An exposed protein surface that mixes aromatic rings, positive charges and polar amides poses a double problem: a binder must cover the nonpolar parts while making up for the water it strips from the polar ones. The target here, an EVE domain-containing protein from Eubacteriales, presented such a site, built from strands and loops.

Target sequence: MTSWVIPCNEKYYNHRDAFANLEYIDWRQSTNVEIGDEVYIYVGQSVGAILYKCNVINVDMNTCSDNDMEYNINGQLSTVGRYMRLKLVQSFEDGKFPRKALLENGLKTVQGPTKATEQLIAYLEQ

Starting nanobody (VHH): QVQLQESGGGSVQAGGSLRLSCVASGSVSSINIMDWYRQAPGKQRELVAGISRYGYTYYGDFVKGRFTISRDNAKNTVYLQMDSLKPEDTAVYYCAADTGEPYDLGDTYWGHGTQVTVSS

Predicted complex (target, then binder):
């Protein structure tokens, strides 16, 4: 089981409505995640924080659901691609895990998917 | 890496029109959104308009139908047609290119800006 930090670009994705309304979220897969891995979603731009913890429940899917497309903003026009399916475990308040604190506790980058260190996981599980 | 070159700025009388152009070069296949921003002296930079590679457009509230953004993907060029110009539209106009996606923060690249001056 591997824990990942994966960015969400709020300029292009309505994460608040998606995580509030969808039972599962189909997320673009750019790394070799496995079923049972954990994913922490870092929301960039104005938020600058980890807001969601998810479990990976499916991988290497060839499409995302049409329902997920409703939450894409200014971007993707096709459901075809490499997708993983996420199930939300927990949402966090905007101020709980801000970027500065994450960097102080072992996060190295927020520009793309990265494996969480044991230090970072311990911080996030407090 | 992306380079942006603005052109088409200048001086016009109130009520006049200008057409700005911005040409992208370098890693242009990675560009999703091209935007125009503006910054007047002593003010914060503000969004004017944006357009995605798929033709989705959006505008700052102050535009109120006076400006039109368009894009020629084959030429990697974005245009801003500015009509019914007002003295308060006087600013430096910056082109921006964004390589982000819903699932990837990407990078934002900026042009050097072109001056627009609207006289009363």
């Amino acid at each position: 089981m591997t824990s990942w930090v994966i960015p969400c670009n709020e300029k292009y994705y309505n994460h608040r409505d998606a995580f509030a309304n969808l039972e599962y979220i189909d997320w673009r897969q750019s790394t070799n995640v496995e079923i049972g891995d954990e994913v922490y979603i870092y929301v960039g731009q104005s938020v600058g924080a980890i807001l969601y913890k998810c479990n990976v429940i499916n991988v290497d899917m060839n499409t995302c659901s049409d329902n997920d497309m409703e939450y894409n903003i200014n971007g993707q026009l096709s459901t075809v691609g490499r997708y993983m399916r996420l199930k939300l475990v927990q949402s966090f308040e905007d101020g709980k895990f801000p970027r500065k604190a994450l960097l102080e506790n072992g996060l190295k980058t927020v520009q793309g998917p990265t494996k969480a260190t044991e230090q970072l996981i311990a911080y996030l599980e407090q | 890496q992306v380079q942006l070159q603005e052109s088409g700025g200048g001086s016009v009388q109130a009520g006049g029109s200008l057409r700005l152009s911005c040409v992208a070069s370098g890693s242009v296949s990675s560009i999703n959104i091209m935007d125009w921003y503006r910054q007047a002296p002593g003010k914060q930079r503000e969004l004017v308009a944006g357009i995605s590679r798929y033709g989705y457009t959006y505008y700052g509230d102050f535009v109120k139908g006076r400006f039109t953004i368009s894009r020629d993907n084959a030429k990697n060029t974005v245009y801003l047609q500015m009509d019914s110009l007002k003295p308060e539209d006087t600013a430096v106009y910056y082109c921006a290119a964004d390589t982000g996606e819903p699932y990837d923060l990407g990078d934002t690249y900026w042009g050097h800006g072109t001056q627009v001056t609207v006289s009363s």

All structures and changes in binding came from computation, not experiment. Numbering runs sequentially along each chain rather than by an antibody scheme. Every mutation was made in the binder, and each variant was built on and compared with the current lead, initially the starting nanobody.

## Variant 1: positions 101 and 102

In CDR3, glutamate 101 was changed to serine and proline 102 to leucine. Their original contacts were unknown, since the starting nanobody could not be placed reliably on the target. Predicted binding was essentially unchanged, and the pair was dropped. The placement remained uncertain.

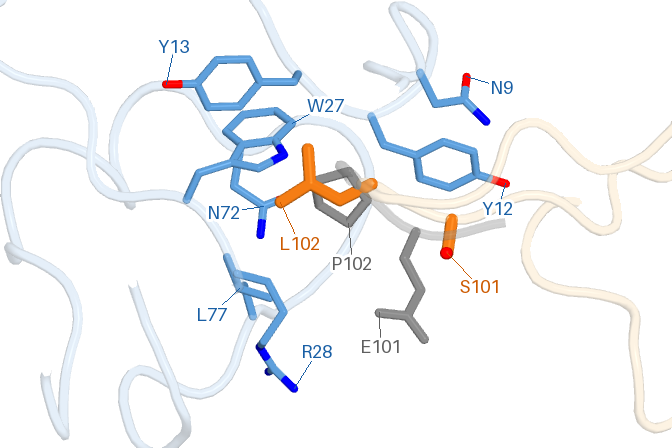
Glutamate 101 to serine and proline 102 to leucine near target Asn9, Tyr12 and Arg28, with old side chains gray, new ones orange and target residues blue. Each close-up shows one of several predicted models, with close polar atoms joined by dashes; the text follows the consensus of the predictions, so the two can differ.

## Variant 2: positions 52 and 106

Serine 52 to aspartate in CDR2 came with glycine 106 to leucine in CDR3. Together they were predicted to weaken binding. No dependable structure was available to explain why.

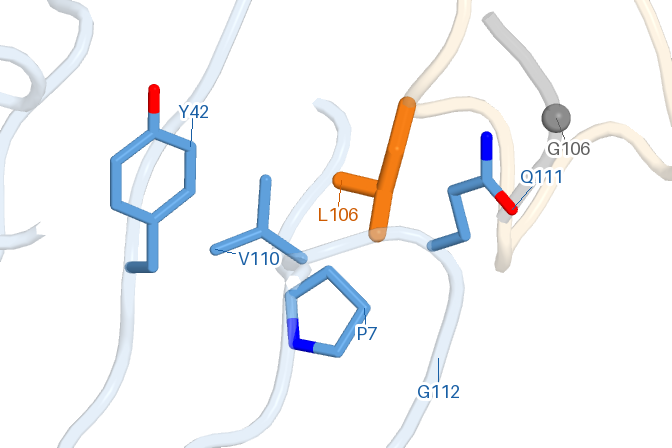
Glycine 106 to leucine near target Tyr42, Val110 and Gln111, with the old binder overlaid on the new pose.

## Variant 3: positions 101 and 103

Glutamate 101 to leucine and tyrosine 103 to phenylalanine made CDR3 less polar. Predicted binding was reduced, and the binding geometry stayed unresolved.

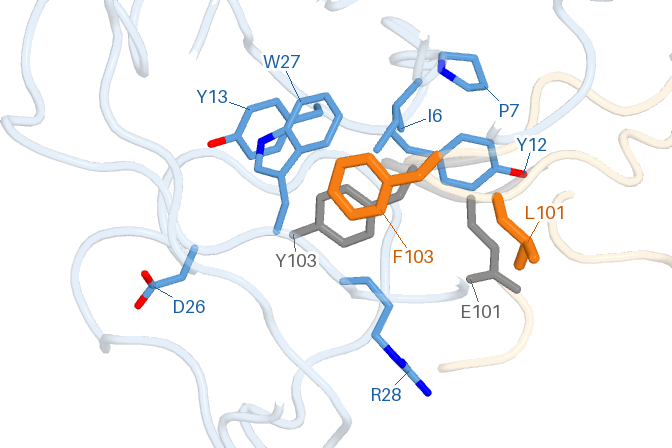
Glutamate 101 to leucine and tyrosine 103 to phenylalanine near target Tyr12, Trp27 and Arg28.

## Variant 4: position 105

Leucine 105 to tyrosine put a hydroxyl-bearing ring into CDR3. This was predicted to weaken binding, with no trustworthy contacts to suggest a cause.

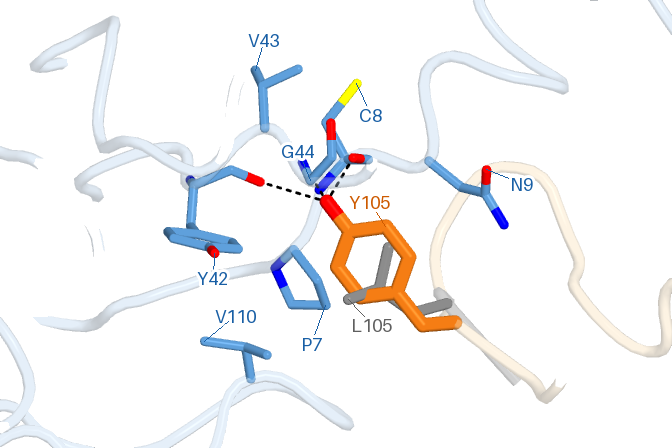
Leucine 105 to tyrosine near target Pro7, Tyr42 and Val110.

## Variant 5: position 106

Glycine 106 to asparagine added a polar side chain at a flexible point in CDR3. Predicted binding was reduced, leaving the starting nanobody as the current lead. The loop may have needed glycine's backbone freedom, though the model was too uncertain to tell.

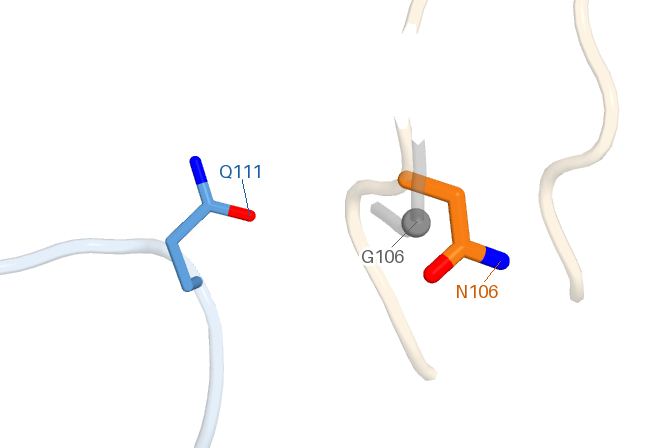
Glycine 106 to asparagine near target Gln111.

## Variant 6: positions 33 and 105

Isoleucine 33 to tyrosine in CDR1 accompanied leucine 105 to phenylalanine. Predicted binding was greatly improved, and this became the current lead.

The nanobody now had a well-defined pose. Its Tyr33 rested against target Tyr12 and Asn74, while its Phe105 nestled among target Pro7, Cys8, Asn9, Tyr42, Gly44, Gln45, Val110 and Gln111. That partly nonpolar patch may suit a plain ring better than tyrosine, whose hydroxyl is costly to bury. However, this variant did not separate the two mutations' contributions.

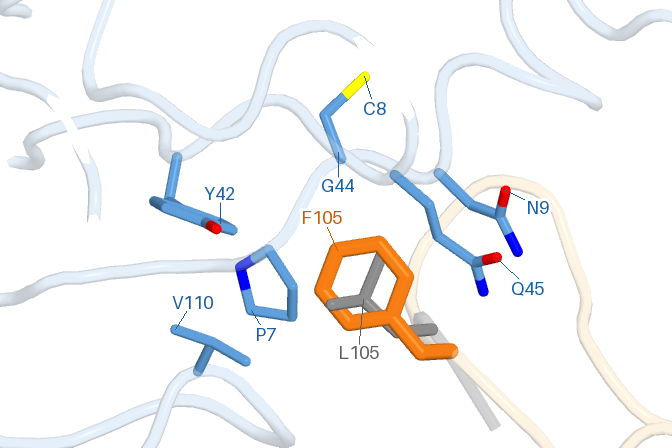
Leucine 105 to phenylalanine among target Pro7, Tyr42, Gly44 and Val110.

## Variant 7: positions 33 and 98

Tyrosine 33 to phenylalanine removed the hydroxyl from the ring beside target Tyr12 and Asn74. Aspartate 98 to asparagine neutralized a CDR3 residue that formed a salt bridge with target Lys11 and both touched and hydrogen-bonded to Tyr12. Predicted binding was sharply reduced, and the pose became unreliable. Losing the charge pair was a plausible cause, though the hydroxyl may also have mattered.

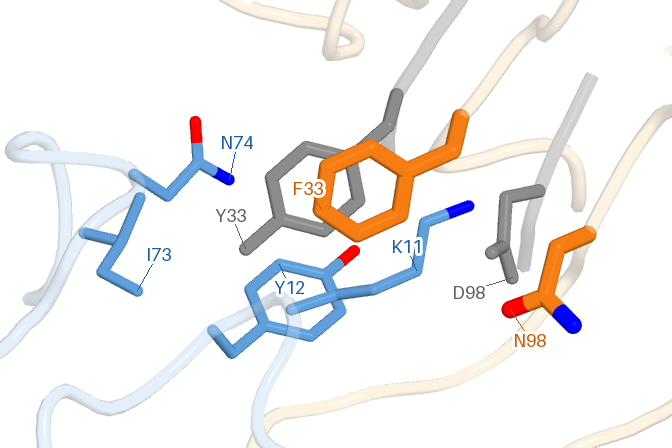
Tyrosine 33 to phenylalanine and aspartate 98 to asparagine near target Lys11, Tyr12 and Asn74.

## Variant 8: positions 54 and 56

Tyrosine 54 to aspartate and tyrosine 56 to glycine replaced CDR2 rings lying along a target loop, the former against Asn74, Gly75 and Gln76, the latter against Ile73, Asn74 and Gly75. The pair was predicted to weaken binding greatly. No credible placement remained, perhaps because too much packing against that loop disappeared at once.

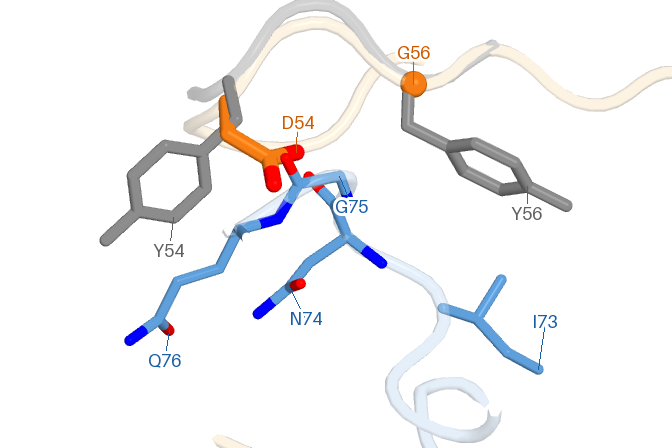
Tyrosine 54 to aspartate and tyrosine 56 to glycine, overlaid on the earlier pose beside target Ile73 through Gln76.

## Variant 9: positions 54 and 106

Tyrosine 54 to asparagine removed the ring beside target Asn74 through Gln76, and glycine 106 to phenylalanine enlarged a residue that only grazed target Gln111. Predicted binding was much reduced, and the geometry was no longer clear. Crowding or strain at binder position 106 would fit the earlier glycine replacements, but its effect was not isolated here.

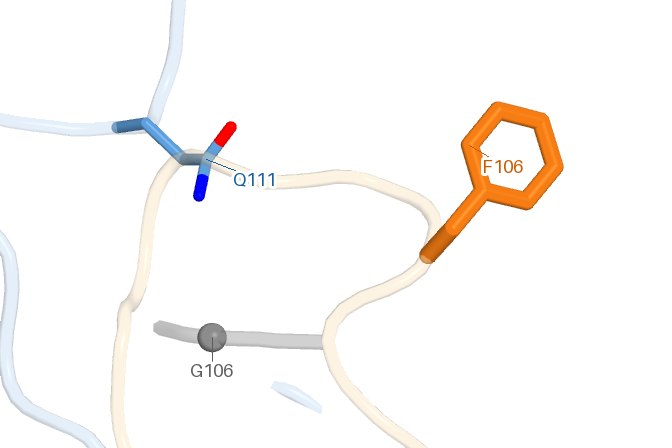
Glycine 106 to phenylalanine, overlaid on the earlier pose beside target Gln111.

## Variant 10: position 33

Tyrosine 33 to valine shortened the side chain spanning target Tyr12 and Asn74. The mutation was predicted to weaken binding. Valine reached only Tyr12, and new packing between binder Asp98 and target Lys11 apparently did not compensate.

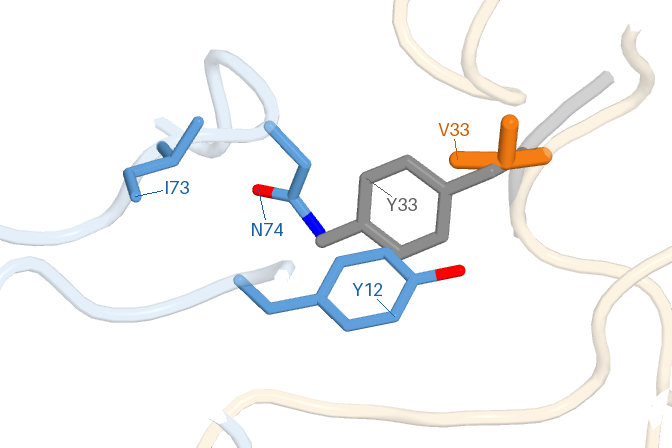
Tyrosine 33 to valine near target Tyr12, Ile73 and Asn74.

## Variant 11: positions 33 and 101

Tyrosine 33 to arginine altered the same contact with target Tyr12 and Asn74. Glutamate 101 to asparagine replaced a residue with a salt bridge to target Arg28 and a backbone hydrogen bond to Asn9. Predicted binding was about the same, so the current lead stayed.

Binder Arg33 lay against target Lys11 and Tyr12, and Asn101 kept the backbone bond without the salt bridge. Binder Asn32 gained contact with target Tyr12, as did binder Tyr54 and Pro102 with target Leu77, but binder Asp35 lost its salt bridge to Lys11. Gains and losses may have cancelled.

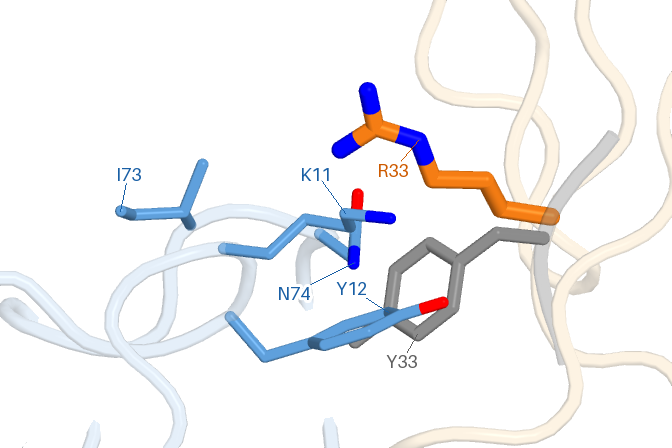
Tyrosine 33 to arginine near target Lys11, Tyr12 and Asn74.

## Variant 12: position 54

Tyrosine 54 to arginine exchanged the ring on target Asn74, Gly75 and Gln76 for a flexible, charged chain. It was predicted to strengthen binding and was carried forward. Binder Arg54, Asn32 and Tyr33 all now touched target Leu77. The benefit probably came from covering this nonpolar side chain, as no new salt bridge appeared.

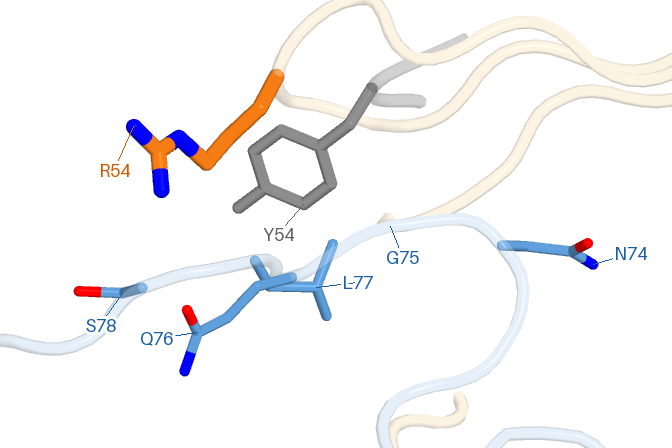
Tyrosine 54 to arginine beside target Asn74 through Ser78.

## Variant 13: positions 33 and 52

Tyrosine 33 to alanine removed the ring now on target Tyr12 and Leu77, while serine 52 to tryptophan enlarged a residue that just brushed target Asn74 and Leu77. Predicted binding was reduced.

Binder Trp52 met target Tyr12, Ile73 and Asn74, but Ala33 scarcely reached Lys11 and Tyr12. Binder Asn32, Tyr56 and Tyr58 lost their respective contacts with target Leu77, Gly75 and Asn74. The looser hold on that loop seemingly outweighed other new contacts around Lys11 and Tyr12.

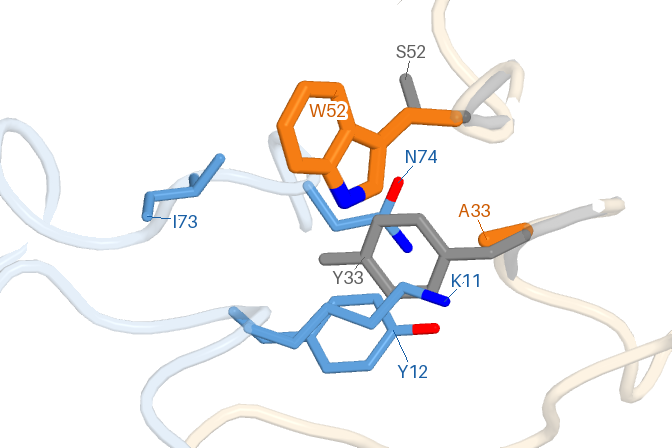
Tyrosine 33 to alanine and serine 52 to tryptophan near target Tyr12 and Asn74, with the old binder overlaid on the new pose.

## Variant 14: positions 33 and 103

Tyrosine 33 to phenylalanine, beside target Tyr12 and Leu77, was paired with tyrosine 103 to glutamine, which replaced a ring resting on target Trp27 and Arg28. The combination was predicted to weaken binding severely.

Binder Phe33 touched Tyr12 and Asn74, while Gln103 contacted target Ile6 and Trp27 and hydrogen-bonded to the Arg28 backbone. Binder Glu101 lost its salt bridge, and Asn32 and Asp98 lost packing on target Leu77 and Tyr12, respectively. Either mutation could have unsettled these neighbors.

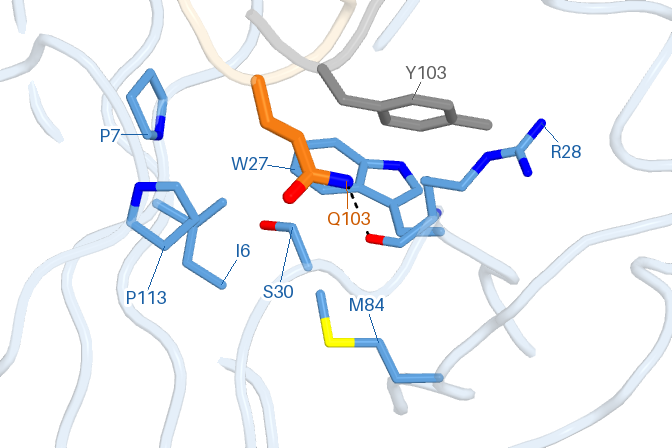
Tyrosine 103 to glutamine near target Ile6, Trp27 and Arg28.

## Variant 15: positions 54 and 101

Arginine 54 to threonine shortened the residue on target Leu77, and glutamate 101 to asparagine removed the charge paired with target Arg28. Predicted binding was improved, and both mutations entered the current lead.

Binder Thr54 still touched Leu77 and added a hydrogen bond to the target's Gln76 backbone. Asn101 retained its backbone bond to target Asn9. Threonine's combination of methyl and hydroxyl groups may have suited the loop, although neither mutation was tested alone.

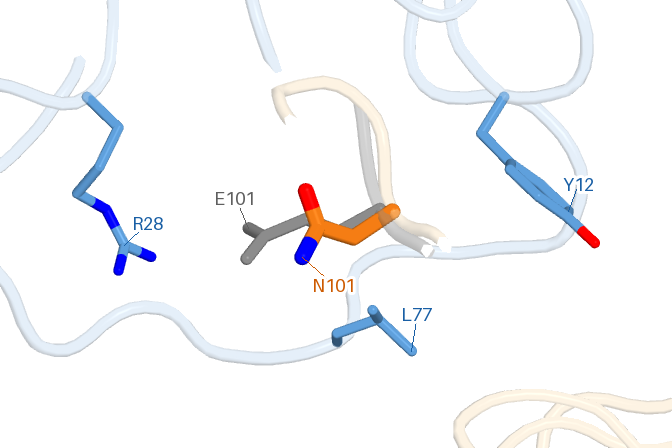
Glutamate 101 to asparagine near target Tyr12, Arg28 and Leu77.

## Variant 16: positions 56 and 103

Tyrosine 56 to phenylalanine altered the ring on target Asn74 and Gly75, and tyrosine 103 to arginine replaced the one on Trp27 and Arg28. Predicted binding was greatly reduced, with no reliable pose. Lost aromatic packing and repulsion from target Arg28 were possible causes, as was the missing hydroxyl at binder position 56.

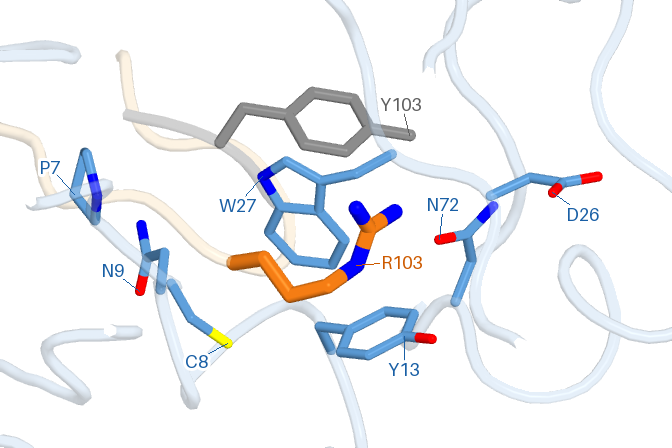
Tyrosine 103 to arginine, overlaid on the earlier pose near target Asn9, Tyr13 and Trp27.

## The resulting design

Variant 15 was the best overall, with predicted binding greatly improved over the start. It carried isoleucine 33 to tyrosine, tyrosine 54 to threonine, glutamate 101 to asparagine and leucine 105 to phenylalanine.

Final sequence: QVQLQESGGGSVQAGGSLRLSCVASGSVSSINYMDWYRQAPGKQRELVAGISRTGYTYYGDFVKGRFTISRDNAKNTVYLQMDSLKPEDTAVYYCAADTGNPYDFGDTYWGHGTQVTVSS

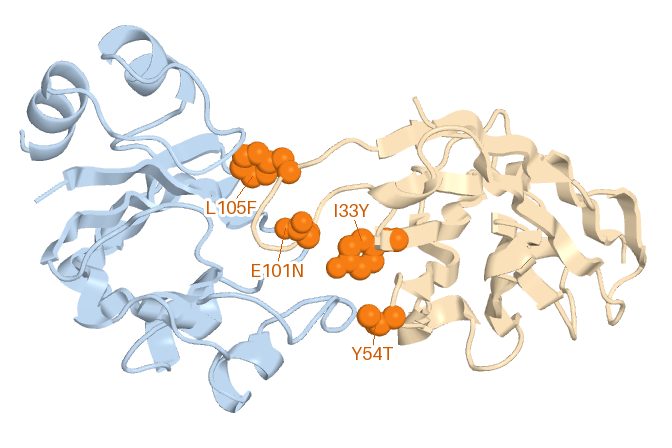
The final complex, with the target pale blue, the binder pale orange and side chains that differ from the start as orange spheres.

## What the predictions favored

The predictions favored aromatic binder residues across the site: Phe105 in the patch around target Pro7, Tyr42 and Val110, Tyr33 spanning Tyr12, Asn74 and Leu77, and Tyr103 on Trp27 and Arg28. In CDR2, they favored a residue at position 54 that touched target Leu77, such as the hydrogen-bonding threonine, with Tyr56 and Tyr58 covering target Asn74. Polar anchoring came from binder Asp98, paired with target Lys11 and Tyr12, and from backbone hydrogen bonds between binder positions 101, 102 and 104 and target Asn9. The salt bridge to target Arg28 appeared dispensable.

They argued against shrinking binder residue 33 or replacing Gly106. On the less direct evidence of paired mutations, they also disfavored neutralizing Asp98, removing the Tyr33 hydroxyl, and replacing Tyr56 or Tyr103.